# Antibody Fv design against a DUF302 protein

The target is a bacterial protein containing a DUF302 domain.

Target sequence: MNQLYVREAQGSVDVTGLRLEAAVQAHKFGVIGVIDLKGKMAEKGVAFDNECRIFEVCNPVRAKQVLTKDMRIATALPCRIAVYEEGGKVKVATLLPTETLRLFAVPELEPVAQEIETEIKAMIDEATRG

Starting Fv: VH: EVQLQESGPSLVKPSQTLSLTCSVTGDLGGPTLVSWIRKFPGNKLEYMGYITSLGRIYYHPSLKSRISITRDTSKNQYYLQLNSVTTEDTATYYCARLFFLYWGQGTSVTVSS VL: DIVLTQSPATLSVTPGDSVSLSCRASQSVYNHLHWYQQKSHESPRLLIKYARTLASGIPSRFSGSGSGTDFTLSINSVETEDFGMYFCQQVNSLSLTFGGGTKLEIK

Folding the sequences together gives this model.
Amino acid sequence: MNQLYVREAQGSVDVTGLRLEAAVQAHKFGVIGVIDLKGKMAEKGVAFDNECRIFEVCNPVRAKQVLTKDMRIATALPCRIAVYEEGGKVKVATLLPTETLRLFAVPELEPVAQEIETEIKAMIDEATRG
Amino acid sequence: EVQLQESGPSLVKPSQTLSLTCSVTGDLGGPTLVSWIRKFPGNKLEYMGYITSLGRIYYHPSLKSRISITRDTSKNQYYLQLNSVTTEDTATYYCARLFFLYWGQGTSVTVSS
Amino acid sequence: DIVLTQSPATLSVTPGDSVSLSCRASQSVYNHLHWYQQKSHESPRLLIKYARTLASGIPSRFSGSGSGTDFTLSINSVETEDFGMYFCQQVNSLSLTFGGGTKLEIK
Repeated sequence: MNQLYVREAQGSVDVTGLRLEAAVQAHKFGVIGVIDLKGKMAEKGVAFDNECRIFEVCNPVRAKQVLTKDMRIATALPCRIAVYEEGGKVKVATLLPTETLRLFAVPELEPVAQEIETEIKAMIDEATRG
Repeated sequence: EVQLQESGPSLVKPSQTLSLTCSVTGDLGGPTLVSWIRKFPGNKLEYMGYITSLGRIYYHPSLKSRISITRDTSKNQYYLQLNSVTTEDTATYYCARLFFLYWGQGTSVTVSS
Repeated sequence: DIVLTQSPATLSVTPGDSVSLSCRASQSVYNHLHWYQQKSHESPRLLIKYARTLASGIPSRFSGSGSGTDFTLSINSVETEDFGMYFCQQVNSLSLTFGGGTKLEIK
């Protein structure tokens, strides 16, 4: 079951995160949050060996489109893109917007979900392209 | 089309603070990632630091004690301050956005008595 | 800091020649290398991003190659508008650095 889009990056989580932020903005989305999970765990005395950062990305027009049809979709917003270390590699991953939107059974939003998914995949490809 | 334009004094005296503004116009979708770069006489380029769309800041270690990068999101303006300047800070200063994809025109600053 | 060494420092050519400019990094930067052109009294113009990707609006006579520590910018059939400075930049670490530049001048 492949509900994720995953790409391997070269270089550090720091650099990949900057590449991703630039790609998000180039696609007219905004980065509205960045969560540093390794750092957050360390603040609470929990050691974790791998970098893991979660980028929250949003396009307000797209958010309005989906929320106008079903406010419950707010539970799946904003789109999240993770940049993390795994097995000595840096990866960038997201849950496919088409998969998450299907949970709400609003079929008229499938074209919007596909458009958002196309943009998110392009951002990840741009951030990871070797 | 997004454009960047640097502005500020062209002459600053040693020991003073250099203050520059980067004005971003065009596709006004909100705050953006902005970097500051300078070019010394002799064509040497130096990266100074950045501020992200969320306001996270990075300063190059060689400048960390003297540099400040700030912004006013309501004006789409980004600011550079460099304290305690010397003649070695004479350079053309640039702002750039989206990880150096778009550069401003540059503004020449001379540090002299 | 990652040191980028560009060679040659100056390259004198006749319009129509094909040239290659070198950038060597002191440690691997993977594909995290950009190339810029800067003419007198102008801002840097991005030519190649991430070692090999031609930036939007850049003529196809420009190309980039390499990875790791050795990178090349190639210009097929130099035109009169191509004369100026060329810089490489590594974006592999937050302490971003530039090469010293290669001056491309008319012979």

The site centers on the target helix bearing Leu18, Arg19, Glu21 and Gln25, flanked by a strand around Ile32 and the C-terminal residues. Numbering is sequential along each chain. Binder residues are marked heavy or light, and the template is the best design so far. All structures and binding outcomes are computational estimates, not measurements.

## 1. Light N31L + H32F + N92W

Light Asn31 hydrogen-bonds to the target backbone at Arg129 and Gly130, light His32 bonds to Gln10 and Arg19, and light Asn92 only grazes the target. Against the template, this variant likely loses heavily on binding. No reliable pose emerges. Losing several hydrogen bonds may be responsible, but no mutation can be singled out.

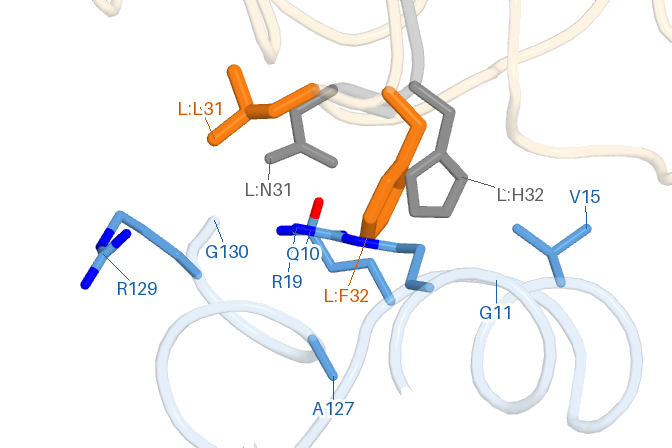
Light H32F and N31L near target Gln10, Arg19, Arg129 and Gly130, overlaid on the template's pose, with old side chains gray, new ones orange and target residues blue. Each close-up shows one of several predicted models, with close polar atoms joined by dashes; only those that persist from model to model count as bonds in the text.

## 2. Heavy Y50W + light Y50R

Heavy Tyr50 rests on target Leu18, while light Tyr50 packs against and hydrogen-bonds to Arg19. This form is predicted to perform far worse than the template. Its placement is uncertain. The new arginine could repel Arg19, or the tryptophan could be too large.

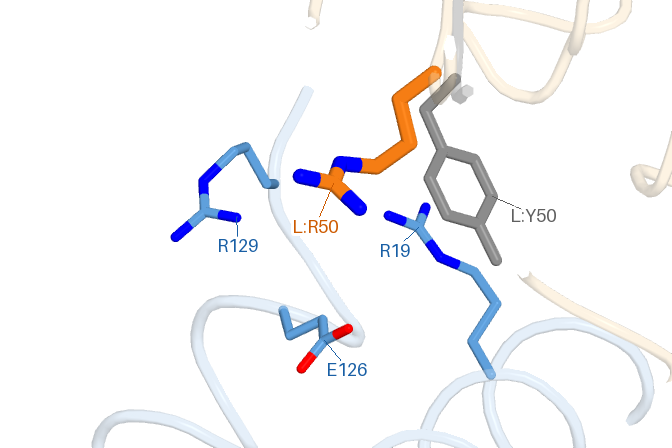
Light Y50R near target Arg19, Glu126 and Arg129, overlaid on the template's pose.

## 3. Heavy L98F + light Y50R

Heavy Leu98 contacts target Gln25, and light Tyr50 contacts Arg19. As modeled, the pair appears to impair binding severely. Again there is no dependable pose. Light Y50R is common to both losses, which suggests charge repulsion, though it is never tested alone.

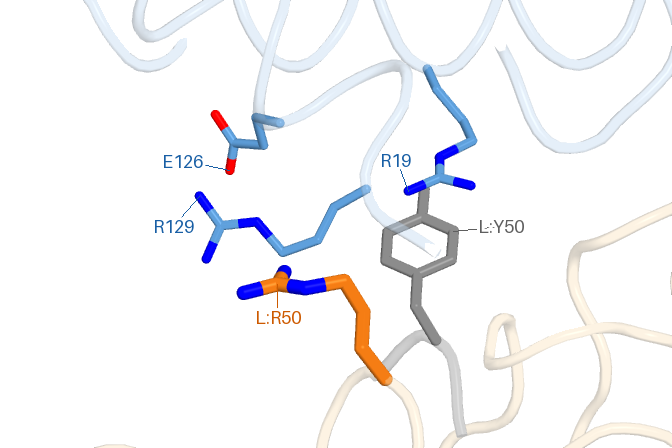
Light Y50R with target Arg19, Glu126 and Arg129.

## 4. Heavy L33K

Heavy Leu33 lightly touches target Leu18, Glu21 and Gln25. Predicted affinity worsens sharply, and no convincing complex forms. Despite the nearby glutamate, this position probably cannot accommodate a lysine's charge.

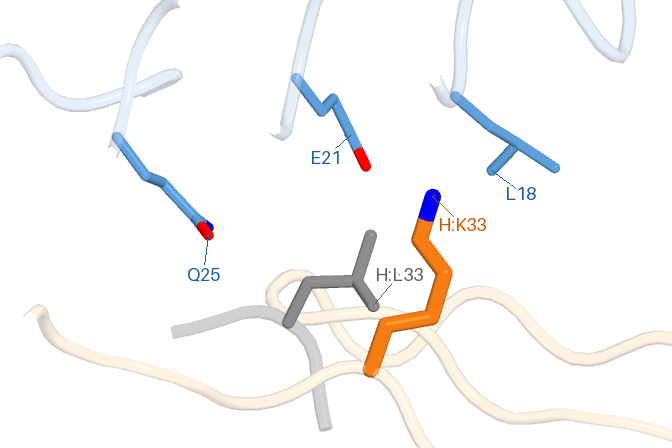
Heavy L33K with target Leu18, Glu21 and Gln25.

## 5. Heavy G30F + heavy L98A + light H32F

Heavy Gly30 has no steady contact, heavy Leu98 meets target Gln25, and light His32 bonds to Gln10 and Arg19. This variant likely wins on binding and becomes the template.

The pose shifts. Heavy Phe30 covers target Gly30, Ile32 and Pro60, heavy Ala98 barely reaches the helix, and light Phe32 lies against Arg19 and Ala127 through Gly130. Added nonpolar packing plausibly outweighs the lost hydrogen bonds and a broken salt bridge from heavy Arg56 to Glu21, though credit cannot be divided. Light H32F also appears in variant 1, so its companions evidently matter.

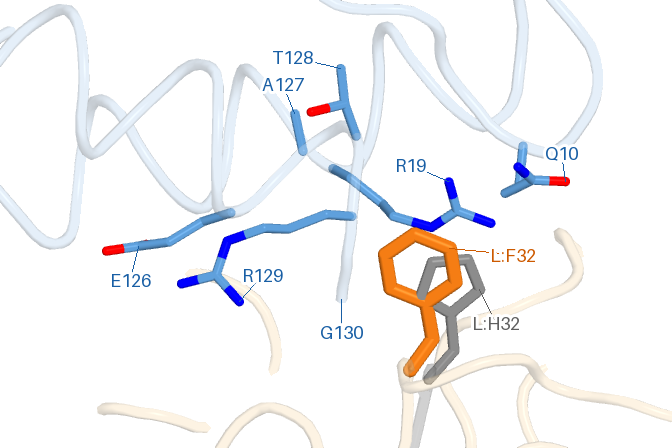
Light H32F with target Arg19 and Glu126 through Gly130, the old binder overlaid on the new pose.

## 6. Heavy T32L

Heavy Thr32 hydrogen-bonds to target Gln25. The T32L form is predicted to perform about on a par with the template and is not kept. Leucine packs against Gln25 instead, perhaps compensating for the bond.

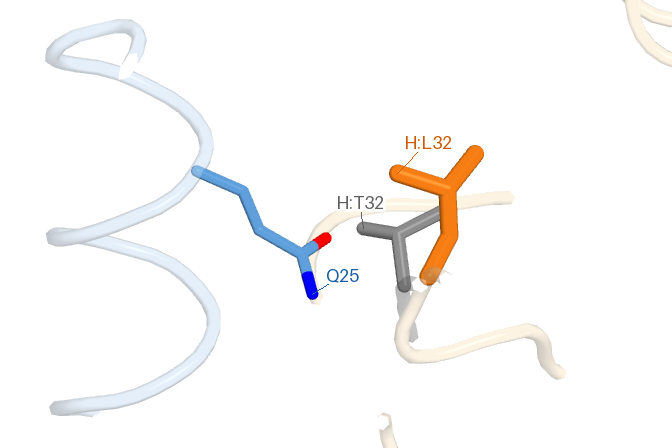
Heavy T32L with target Gln25.

## 7. Light F32Q

Light Phe32 sits against target Arg19 and the C-terminal residues. In the model, F32Q appears to impair binding greatly, leaving no trustworthy pose. A flexible, polar glutamine probably cannot replace the ring's broad packing surface.

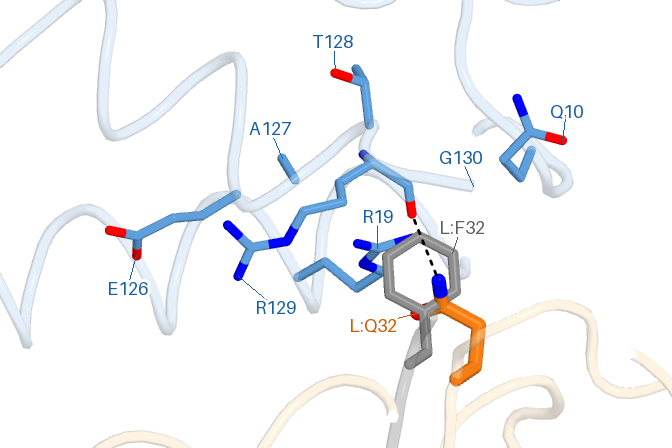
Light F32Q with target Gln10, Arg19 and Glu126 through Gly130.

## 8. Light L94Y

Light Leu94 packs against target Asp14 and Val15. Computed affinity worsens. Tyrosine only brushes Val15 and Leu18, and light Phe32 loses Thr128, suggesting that a large ring fits this spot poorly.

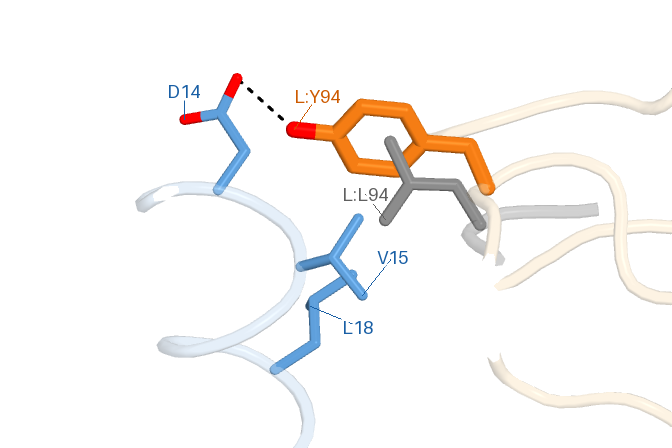
Light L94Y with target Asp14, Val15 and Leu18.

## 9. Light V91L

Light Val91 makes a backbone hydrogen bond to target Arg19. Against the template, V91L likely wins on binding, and it is carried forward. Leucine keeps that bond, light Asn92 loses its backbone bond to Arg19, and heavy Tyr102 gains a bond to Lys28. These contacts do not clearly explain the gain.

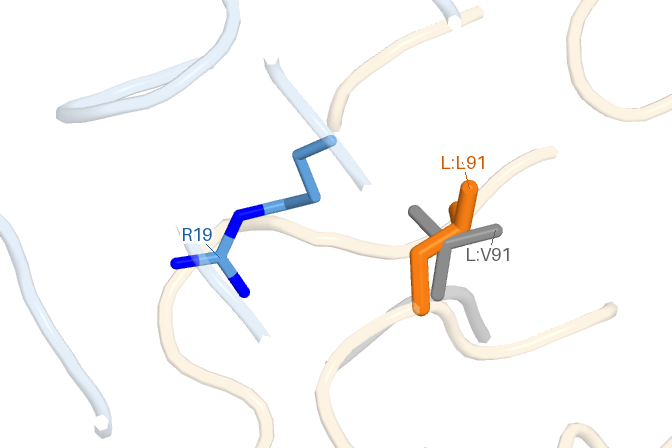
Light V91L with target Arg19.

## 10. Heavy A98V + light Y30L

Heavy Ala98 grazes target Ala22 and Gln25, and light Tyr30 rests on Gln10. This form is expected to perform worse than the template. Light Leu30 retains Gln10 and heavy Val98 presses on Gln25 and Ala26, but neighbors lose packing with Leu18, Arg19 and Thr128. Valine may nudge the helix away, although the light mutation could equally be responsible.

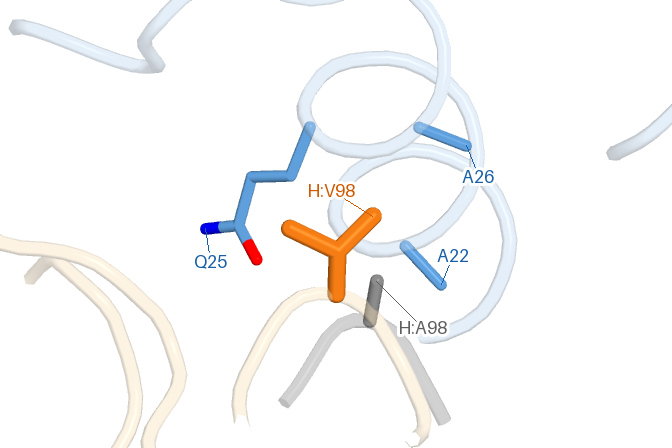
Heavy A98V with target Ala22, Gln25 and Ala26.

## 11. Heavy F99L

Heavy Phe99 contacts target Leu18, Arg19 and Ala22. The modeled mutation appears to enhance binding and joins the template. Leucine keeps Leu18 and Ala22, while heavy Leu33 now reaches Ala22 too. The smaller side chain may let the helix seat more closely.

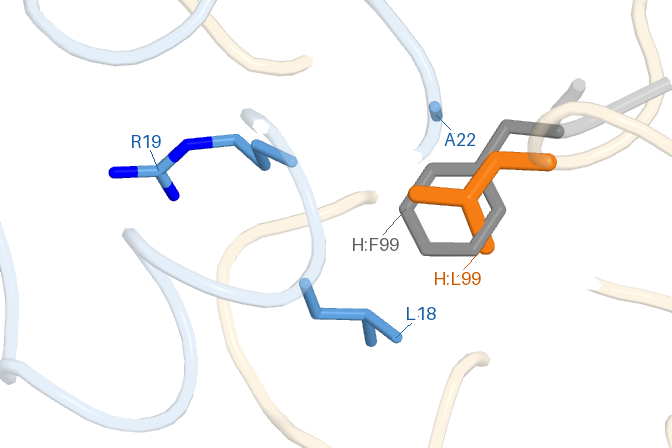
Heavy F99L with target Leu18, Arg19 and Ala22.

## 12. Heavy L28F + light N31S + light F32L

Heavy Leu28 contacts target Phe29 and Pro60, light Asn31 skims Arg129, and light Phe32 spans Arg19 and Ala127 through Arg129. Predicted affinity falls steeply.

Heavy Phe28 meets Lys28 and Pro60, and light Ser31 meets Gly130. Light Leu32 retains only Arg19, while light Tyr50 trades Glu126 and Gly130 for Arg19. Reduced C-terminal packing is a plausible cause, consistent with variant 7, but the mutations are not separated.

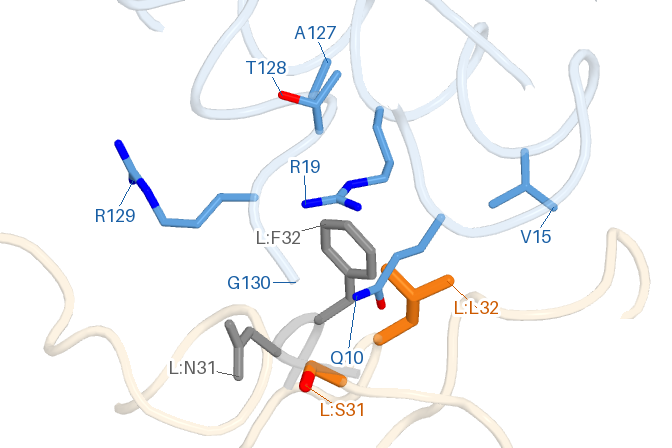
Light F32L and N31S with target Arg19 and Ala127 through Gly130.

## 13. Heavy G29F + L54Q

Heavy Gly29 has no stable contact, and heavy Leu54 lies on target Gly33 and Val34. The pair likely wins on binding and is adopted.

Heavy Phe29 takes over Pro60 from heavy Leu28, and heavy Phe30 gains Cys58. Heavy Gln54 preserves the strand packing and adds a hydrogen bond to the Val31 backbone. Either the extra ring or the new bond could account for the gain.

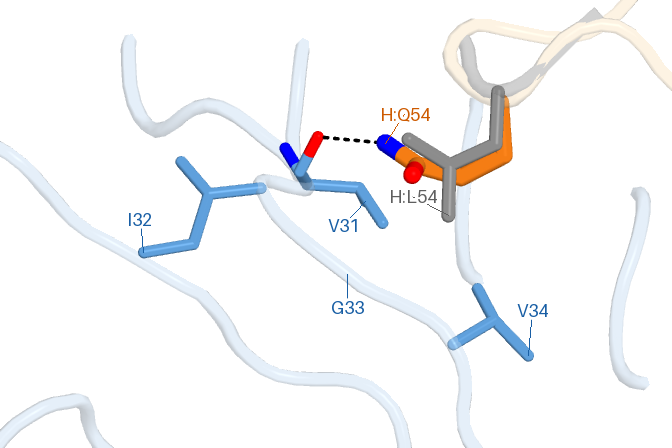
Heavy L54Q with target Val31 through Val34.

## 14. Light L94V

Light Leu94 still contacts target Asp14 and Val15. The L94V form is predicted to perform much like the template, which stays unchanged. Valine keeps both contacts, so either aliphatic side chain seems sufficient where tyrosine is not.

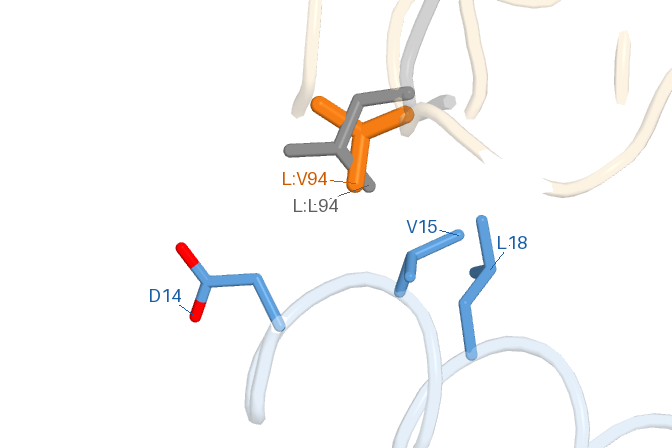
Light L94V with target Asp14, Val15 and Leu18.

## 15. Heavy Y50M + S53R

Heavy Tyr50 packs against target Leu18, and heavy Ser53 bonds to Glu21 through both backbone and side chain. As modeled, the pair appears to impair binding and is dropped.

Heavy Met50 keeps Leu18, but heavy Arg53 bonds to the Val31 and Ile32 backbone in place of Glu21. Heavy Leu33 loses Leu18 and its bond to Gln25. Loosening this hold on the helix may cost more than the new contacts return, though neither mutation is isolated.

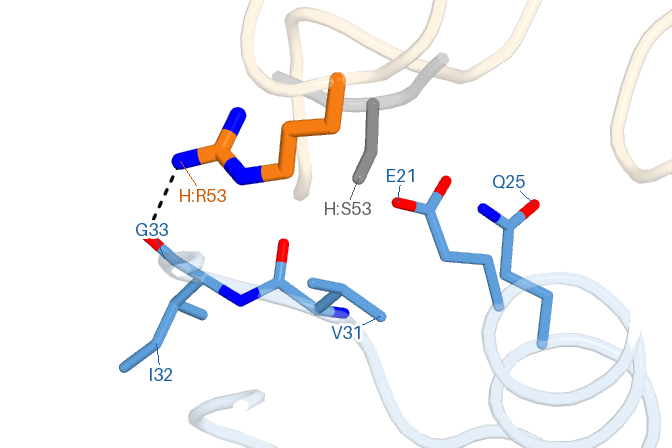
Heavy S53R with target Glu21, Gln25 and Val31 through Gly33.

## Final design and target preferences

The best design is variant 13, carrying heavy G29F + G30F + L54Q + L98A + F99L and light H32F + V91L. It has a confidently modeled interface and is predicted to bind far better than the starting Fv.

Final Fv: VH: EVQLQESGPSLVKPSQTLSLTCSVTGDLFFPTLVSWIRKFPGNKLEYMGYITSQGRIYYHPSLKSRISITRDTSKNQYYLQLNSVTTEDTATYYCARALFLYWGQGTSVTVSS VL: DIVLTQSPATLSVTPGDSVSLSCRASQSVYNFLHWYQQKSHESPRLLIKYARTLASGIPSRFSGSGSGTDFTLSINSVETEDFGMYFCQQLNSLSLTFGGGTKLEIK

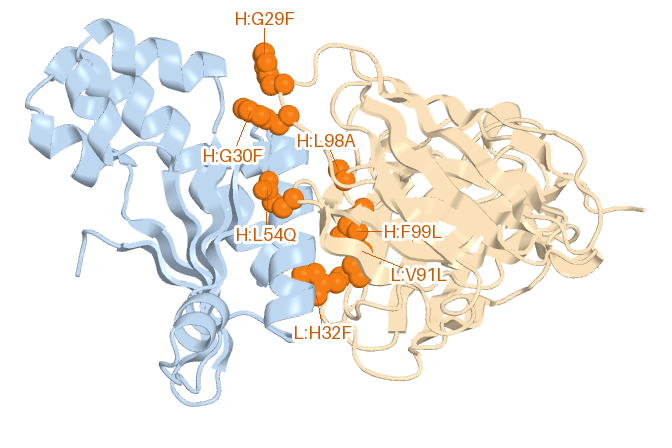
The final complex, with the target pale blue, the binder pale orange and side chains that differ from the start as orange spheres.

The predictions favor nonpolar packing along the helix and on both flanks. Leucines at heavy 33 and 99 cover target Leu18, alongside heavy Tyr50 and a small heavy Ala98. Light 32 favors phenylalanine between Arg19 and the C terminus, light 91 leucine over valine, and light 94 leucine or valine. Phenylalanines at heavy 29 and 30 cover the Pro60 patch, though their individual contributions are unknown.

Polar anchors run from heavy Ser53 to Glu21, heavy Gln54 to the strand backbone, heavy Arg56 to Asp14, and light 91 and 92 to Arg19. Heavy 32 accepts threonine or leucine.

The predictions argue against lysine at heavy 33, glutamine at light 32 and tyrosine at light 94. Arginine at light 50 or heavy 53, leucine at light 32 and valine at heavy 98 are also suspect, but appear only in combinations.